Researcher: The target is a KTSC domain-containing protein from Mesorhizobium, possibly just one domain of it: MPSTSIRKTEYDPDKRVLSVWFVASGNRYEFEGVPPETFAAFRSAFAKGRYFNEHIRNRFRYRLADNNSG

The starting binder is a nanobody, numbered sequentially rather than by an antibody scheme: QVQLQESGGGLVQAGGSLRLSCTTSGFVSRIASVSWFRQAPGEEREFVGAIFIDMGIRDYADSVKGRFTISRDNAKNTFYLQMNSLKTEDTAVYYCAAQVYDPSTGWVTPGDNYWGQGTQVTVSS

Modelled complex:
């Protein structure tokens, strides 16, 4: 059930900031305060979009960091 | 300030369809997401589905997947919940809610929702 398409992610363990690039928009979003164990579970998830929606989307504040990404 | 108003609720037979509308006004350019929730008497408010506008993603509760679809009409500042194959357990008051970007910082904080007043959906057998 693909409802969320994620193009790539980057994680800064020192700052605990997760960056997510979405396929539909190409935008990069930063999620603040994400624990390393949450990132590890997210990276390993079979359905990354579902994991994101259940465990990240409404758990951490976020902001738009880039309009387009490379 | 963002205001939301739901409409389109009513009485429908099981197996039928209904489309709810969530009309937004005020500073609508700051809306980051619109979510639908529902609440039956004596129960807690239940997530139904959401659309994240700038992320381009949608998510639905397992109980409604394949039956409910969220869509948007930018020209009318309106979000829709298309409900198909309705069941009696879908009977509830349906609410739309919006999360917005903070105008000074750009952050979106979980749990900070603007809410509509709700519209009743009753599915009869």
């Amino acid at each position: 059930m693909p409802s969320t398409s994620i193009r790539k992610t980057e994680y800064d363990p020192d700052k605990r900031v997760l960056s997510v690039w979405f396929v539909a928009s190409g935008n990069r979003y930063e999620f603040e305060g994400v624990p390393p164990e949450t990132f590890a579970a997210f990276r390993s998830a079979f359905a990354k979009g579902r994991y994101f929606n259940e465990h990240i989307r409404n758990r951490f504040r976020y902001r738009l960091a880039d309009n387009n990404s490379g | 300030q963002v205001q939301l108003q739901e409409s389109g609720g009513g009485l429908v037979q099981a197996g039928g369809s209904l489309r709810l509308s969530c009309t937004t006004s005020g500073f609508v350019s700051r809306i980051a997401s619109v979510s639908w929730f529902r609440q039956a008497p004596g129960e807690e408010r239940e997530f139904v589905g959401a659309i994240f506008i700038d992320m381009g993603i949608r998510d639905y509760a397992d109980s409604v997947k394949g039956r409910f679809t969220i869509s948007r009409d930018n020209a009318k500042n309106t979000f829709y919940l298309q409900m198909n194959s309705l069941k009696t357990e879908d009977t509830a008051v349906y609410y739309c809610a919006a999360q917005v970007y903070d105008p000074s910082t750009g952050w979106v904080t979980p749990g900070d929702n603007y809410w509509g007043q709700g519209t009743q959906v009753t599915v009869s057998s």

Where do they meet?

Modeller: CDR2 covers an aromatic patch formed by target F22, Y29, F31, F52 and Y62. CDR3 follows the target's loop and strand from N58 to R63. All structures and outcomes here are computed predictions, not laboratory measurements.

Researcher: What does D59Y do in CDR2?

Modeller: Binder D59 rests against target N53, hydrogen-bonds to it, and forms a salt bridge with target R57. The substitution is predicted to be neutral, so the starting design remains the incumbent, our best so far. Tyrosine still touches target N53 and hydrogen-bonds to target E54, perhaps offsetting the lost bonds.

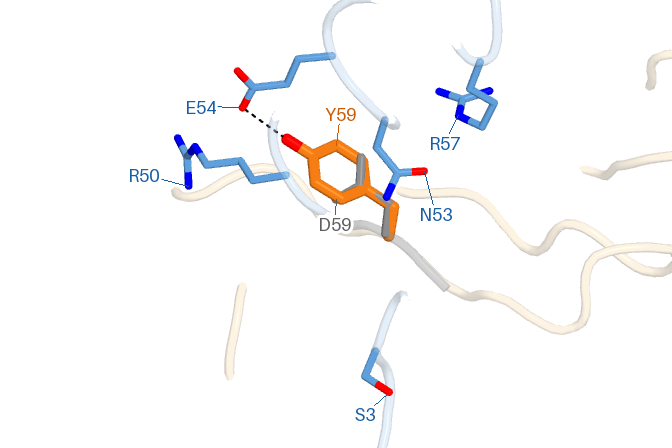
D59Y near target N53, E54 and R57, with the old side chain gray, the new one orange and target residues blue. Here and below, any dashes link polar atoms that lie close in one sampled model; only those that persist from model to model count as bonds in the text.

Researcher: And F52Y/G56E?

Modeller: Binder F52 lies against target R57, while G56 grazes target A24. This pair is predicted to be neutral too. Y52 adds a hydrogen bond to target R57, but E56 makes little contact. Losses elsewhere, including binder D62's salt bridge to target R50, may cancel the gain.

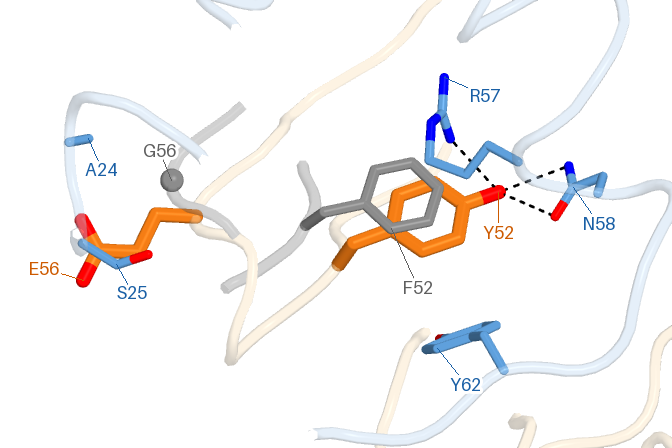
F52Y/G56E with target A24, S25 and R57.

Researcher: What about R58T?

Modeller: Binder R58 makes a backbone hydrogen bond with target S3. Predicted binding is essentially unchanged. Threonine only brushes target T4, suggesting that the original bond contributes little.

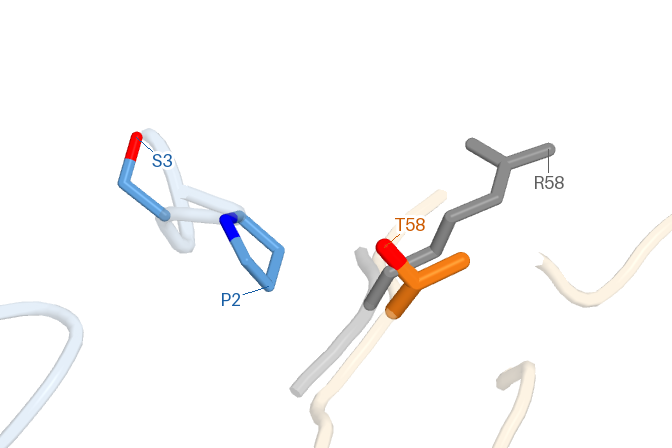
R58T beside target P2 and S3.

Researcher: In CDR3, how does T105Y/W107Q fare?

Modeller: T105 skims target R63, while W107 spreads across target E32, R61, Y62 and R63. The mutant is predicted to bind worse. Y105 stays peripheral, and Q107 hydrogen-bonds to target E32 but leaves target Y62. Reduced nonpolar contact could be responsible, though neither substitution is isolated.

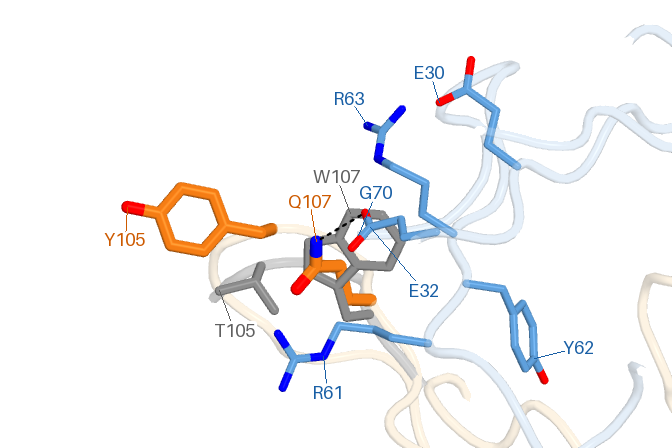
T105Y/W107Q with target E32, R61, Y62 and R63.

Researcher: And W107F/P110L?

Modeller: Alongside that tryptophan, binder P110 nestles against target N58, R59, F60 and R61. The pair is predicted to be deleterious, and no reliable binding arrangement emerges. Losing proline's rigid ring may unsettle CDR3, but the smaller aromatic could also matter.

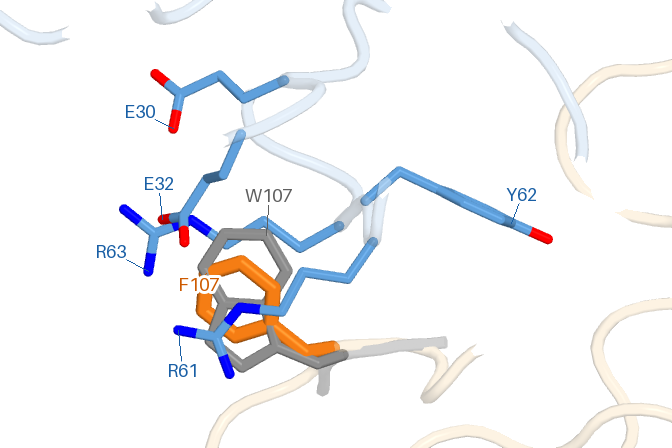
W107F with target E32, R61, Y62 and R63.

Researcher: What happens with M55F?

Modeller: M55 in CDR2 sits among target F22, Y29, F31, F52 and Y62, with a backbone hydrogen bond to that Y29. The substitution is predicted to be beneficial, and this mutant becomes the incumbent. Phenylalanine loses the bond but touches the same residues, while binder D54 trades a backbone bond with target Y29 for a side-chain one. A larger, rigid ring probably fills the aromatic pocket better.

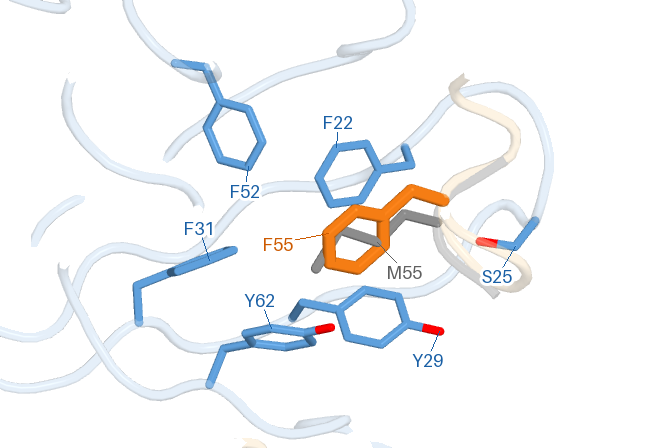
M55F among target F22, Y29, F31, F52 and Y62.

Researcher: On that background, what about D59Y/G111P?

Modeller: D59 touches and hydrogen-bonds to target N53, and G111 in CDR3 just reaches target N58. Binding is predicted to be worse. Y59 again bonds to target E54, P111 adds little, and binder P110 loses target R59. Since D59Y alone is neutral in the starting design, proline's backbone restriction is the likelier cause.

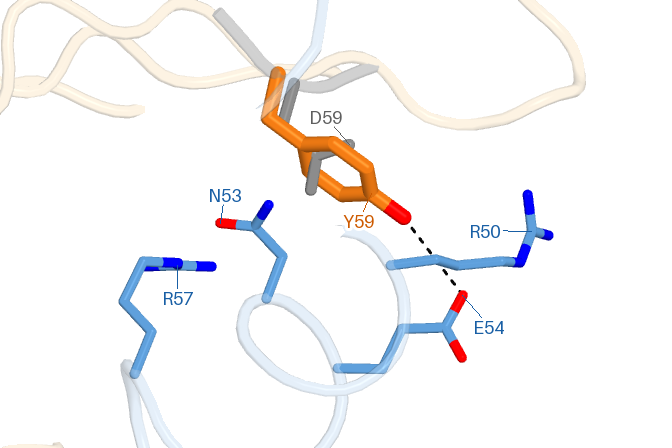
D59Y near target R50, N53, E54 and R57.

Researcher: How about D54V/G56W?

Modeller: D54 hydrogen-bonds to target Y29 and, through a backbone bond, to target S25. G56 lightly touches target S5 and A24. This mutant is predicted to bind worse. V54 keeps contact with target Y29, now bonding through the backbone, and W56 leans on target A24 and S25. Either losing aspartate's polar group or replacing a flexible glycine might outweigh that added contact.

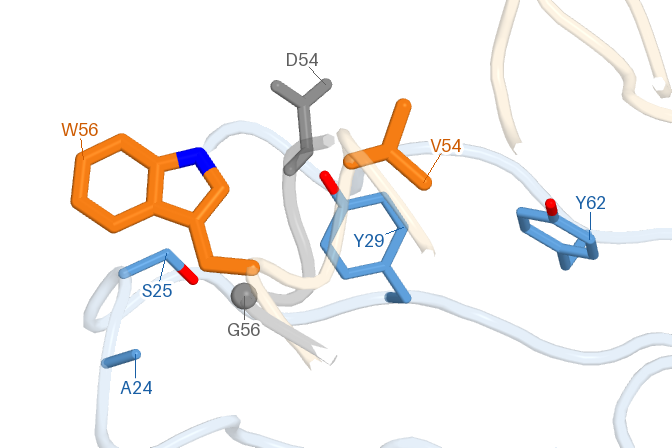
D54V/G56W with target A24, S25 and Y29.

Researcher: And D59E?

Modeller: This lengthens the aspartate bonded to target N53. The effect is predicted to be neutral. Glutamate keeps the contact without the hydrogen bond, so that bond seems dispensable.

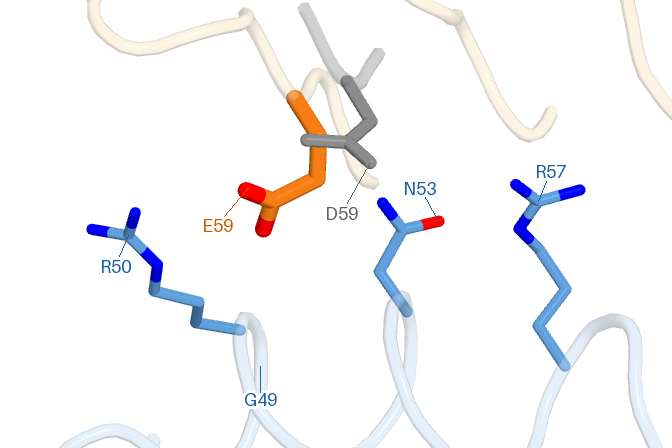
D59E beside target R50, N53 and R57.

Researcher: What does F55R/G111N do?

Modeller: F55 occupies the aromatic pocket, and G111 grazes target N58. The pair is predicted to be strongly deleterious, leaving no dependable structure to read contacts from. Burying arginine's charge among nonpolar rings is a plausible cause, although N111 may contribute.

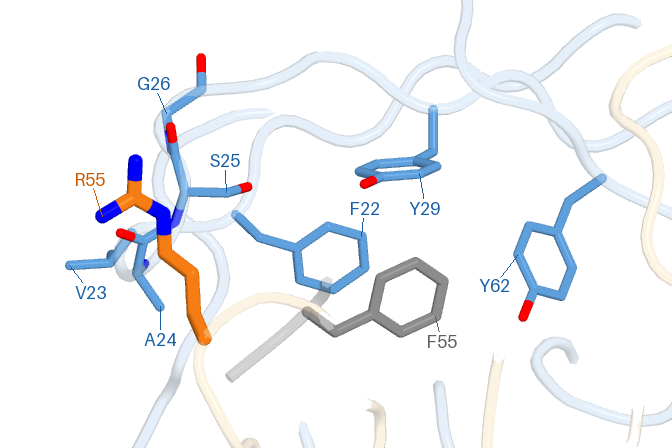
F55R overlaid on the incumbent's pose, with target F22, Y29 and Y62.

Researcher: What about F52Y/W107I?

Modeller: Binder F52 touches target R57, and W107 covers target E32, R61, Y62 and R63. Predicted to bind better, this mutant becomes the incumbent. Y52 keeps its contact and hydrogen-bonds to target N58. I107 rests against target R61 and R63, and binder T109 now meets that R61 too. The added hydroxyl may help, as may a compact hydrophobe against the arginines' carbon chains, but the credit cannot be divided.

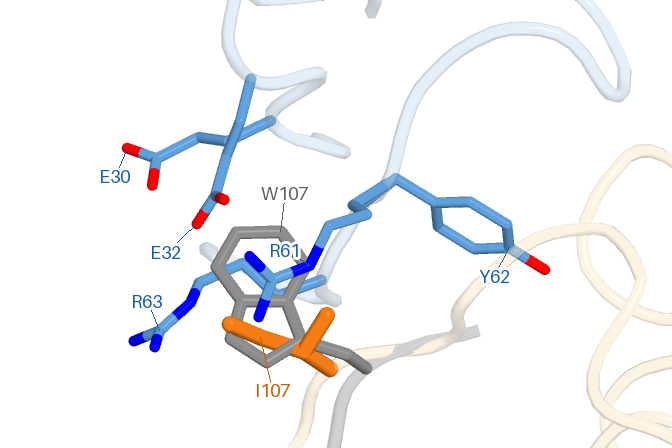
W107I with target E32, R61, Y62 and R63.

Researcher: From there, D59M/G106F?

Modeller: D59 now forms a salt bridge with target R57, while G106 in CDR3 skims target Y62 and R63. Together the substitutions are predicted to be neutral. M59 still touches target R57, F106 hardly engages, and binder Y52 loses its bond to target N58. Neither that bond nor the salt bridge appears essential.

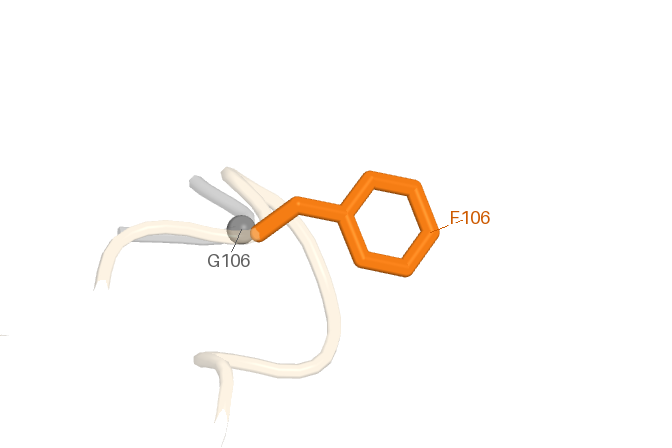
G106F, with no target residue near enough to draw.

Researcher: And F55M/I107F?

Modeller: F55 contacts the pocket plus target R57, and I107 contacts target R61 and R63. The combination is predicted to be deleterious. M55 keeps the same neighbours, F107 adds target E32 and Y62, and binder T109 loses target R61. The earlier M55F result points to the missing ring at 55 as part of the cost.

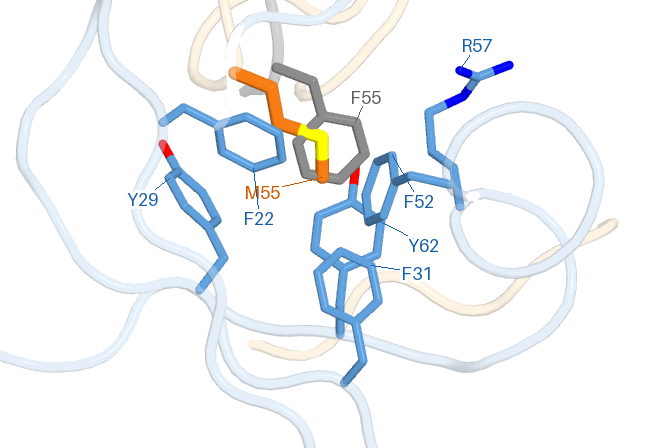
F55M among target F22, Y29, F31, F52, R57 and Y62.

Researcher: What happens with A32G in CDR1?

Modeller: A32 only brushes target Y62. The mutant is predicted to bind far worse, with no trustworthy placement on the target. So slight a contact does not explain this. Glycine may loosen the loop or remove internal support.

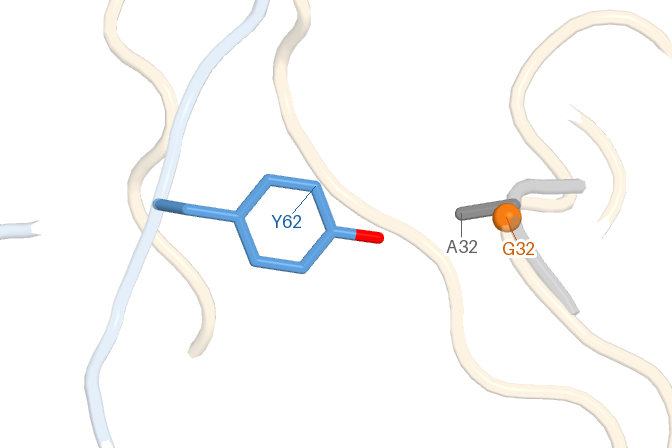
A32G overlaid on the incumbent's pose, beside target Y62.

Researcher: How does Y52F/F55S fare?

Modeller: Y52 touches target R57 and bonds to target N58, while F55 fills the pocket. The prediction is strongly deleterious, and the complex is too uncertain to assign contacts. Earlier incumbents tolerate phenylalanine at binder position 52, so small, polar serine leaving the pocket unfilled is the likelier cause.

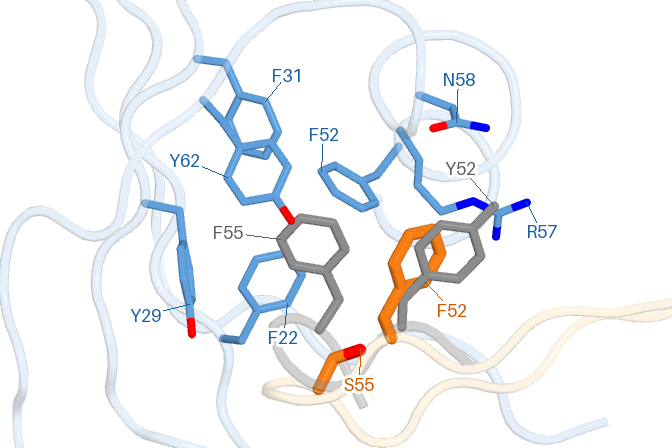
Y52F/F55S overlaid on the incumbent's pose, with target F22, Y29, R57 and N58.

Researcher: And F55M/I107E?

Modeller: These replace the pocket ring and the isoleucine against target R61 and R63. Binding is predicted to be far worse. M55 loses target F31, F52 and R57. E107 forms a salt bridge with target R61 but also approaches target E32, so charge repulsion may compound the poorer pocket fit.

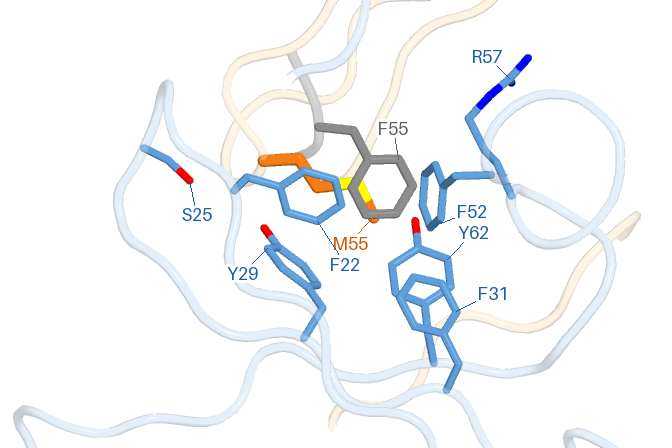
F55M with target F22, Y29, F31, F52 and Y62.

Researcher: What about F55M/N113L?

Modeller: F55 has its pocket contacts, whereas N113 in CDR3 has no lasting target contact. This mutant is predicted to bind far worse as well. M55 regains a backbone bond to target Y29 but loses target F52 and R57, and L113 stays unengaged. Losing the ring probably hurts, and leucine might disturb CDR3 indirectly.

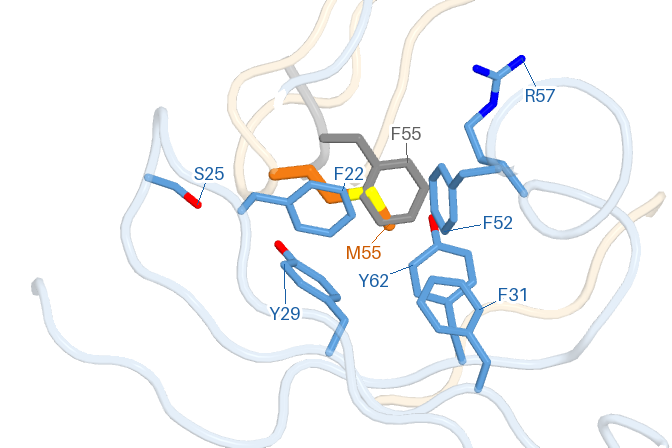
F55M near target F22, Y29, F52 and R57.

Researcher: And V34M/S104R?

Modeller: Neither V34 in CDR1 nor S104 in CDR3 consistently touches the target. The pair is predicted to be beneficial and is carried forward. Neither new residue makes steady contact either, so the interface contacts leave the gain unexplained.

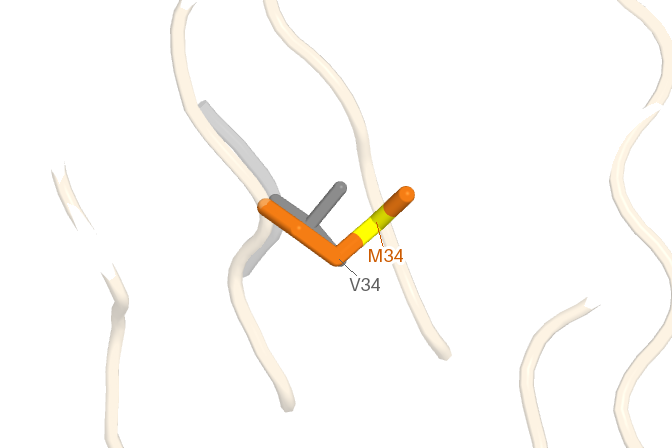
V34M, with no target residue close enough to show.

Researcher: Which design is best overall?

Modeller: The one carrying V34M/F52Y/M55F/S104R/W107I, which has a confidently modelled interface and is predicted to bind far better than the start: QVQLQESGGGLVQAGGSLRLSCTTSGFVSRIASMSWFRQAPGEEREFVGAIYIDFGIRDYADSVKGRFTISRDNAKNTFYLQMNSLKTEDTAVYYCAAQVYDPRTGIVTPGDNYWGQGTQVTVSS

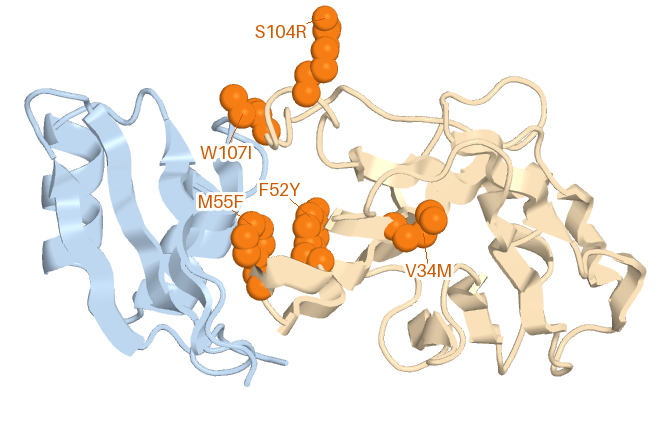
The final complex, with the target pale blue, the binder pale orange and side chains that differ from the start as orange spheres.

Researcher: What does this target want from a binder?

Modeller: The predictions most clearly favor phenylalanine at binder position 55, filling the target's aromatic pocket. Around it, they favor D54 bonding to target Y29 and an aromatic at 52 against target R57. In CDR3, the preferred design pairs V108's backbone with target Y62, seats P110 against the target loop from N58 to R61, and lays a compact hydrophobe at 107 against target R61 and R63. Support for Y52 with I107, and for M34 with R104, comes only as pairs.

Binder positions 58 and 59 appear tolerant. The predictions disfavor glycine at 32 and, from combined substitutions, charged or small polar residues at 55, glutamate or glutamine at 107, and replacing P110 or G111.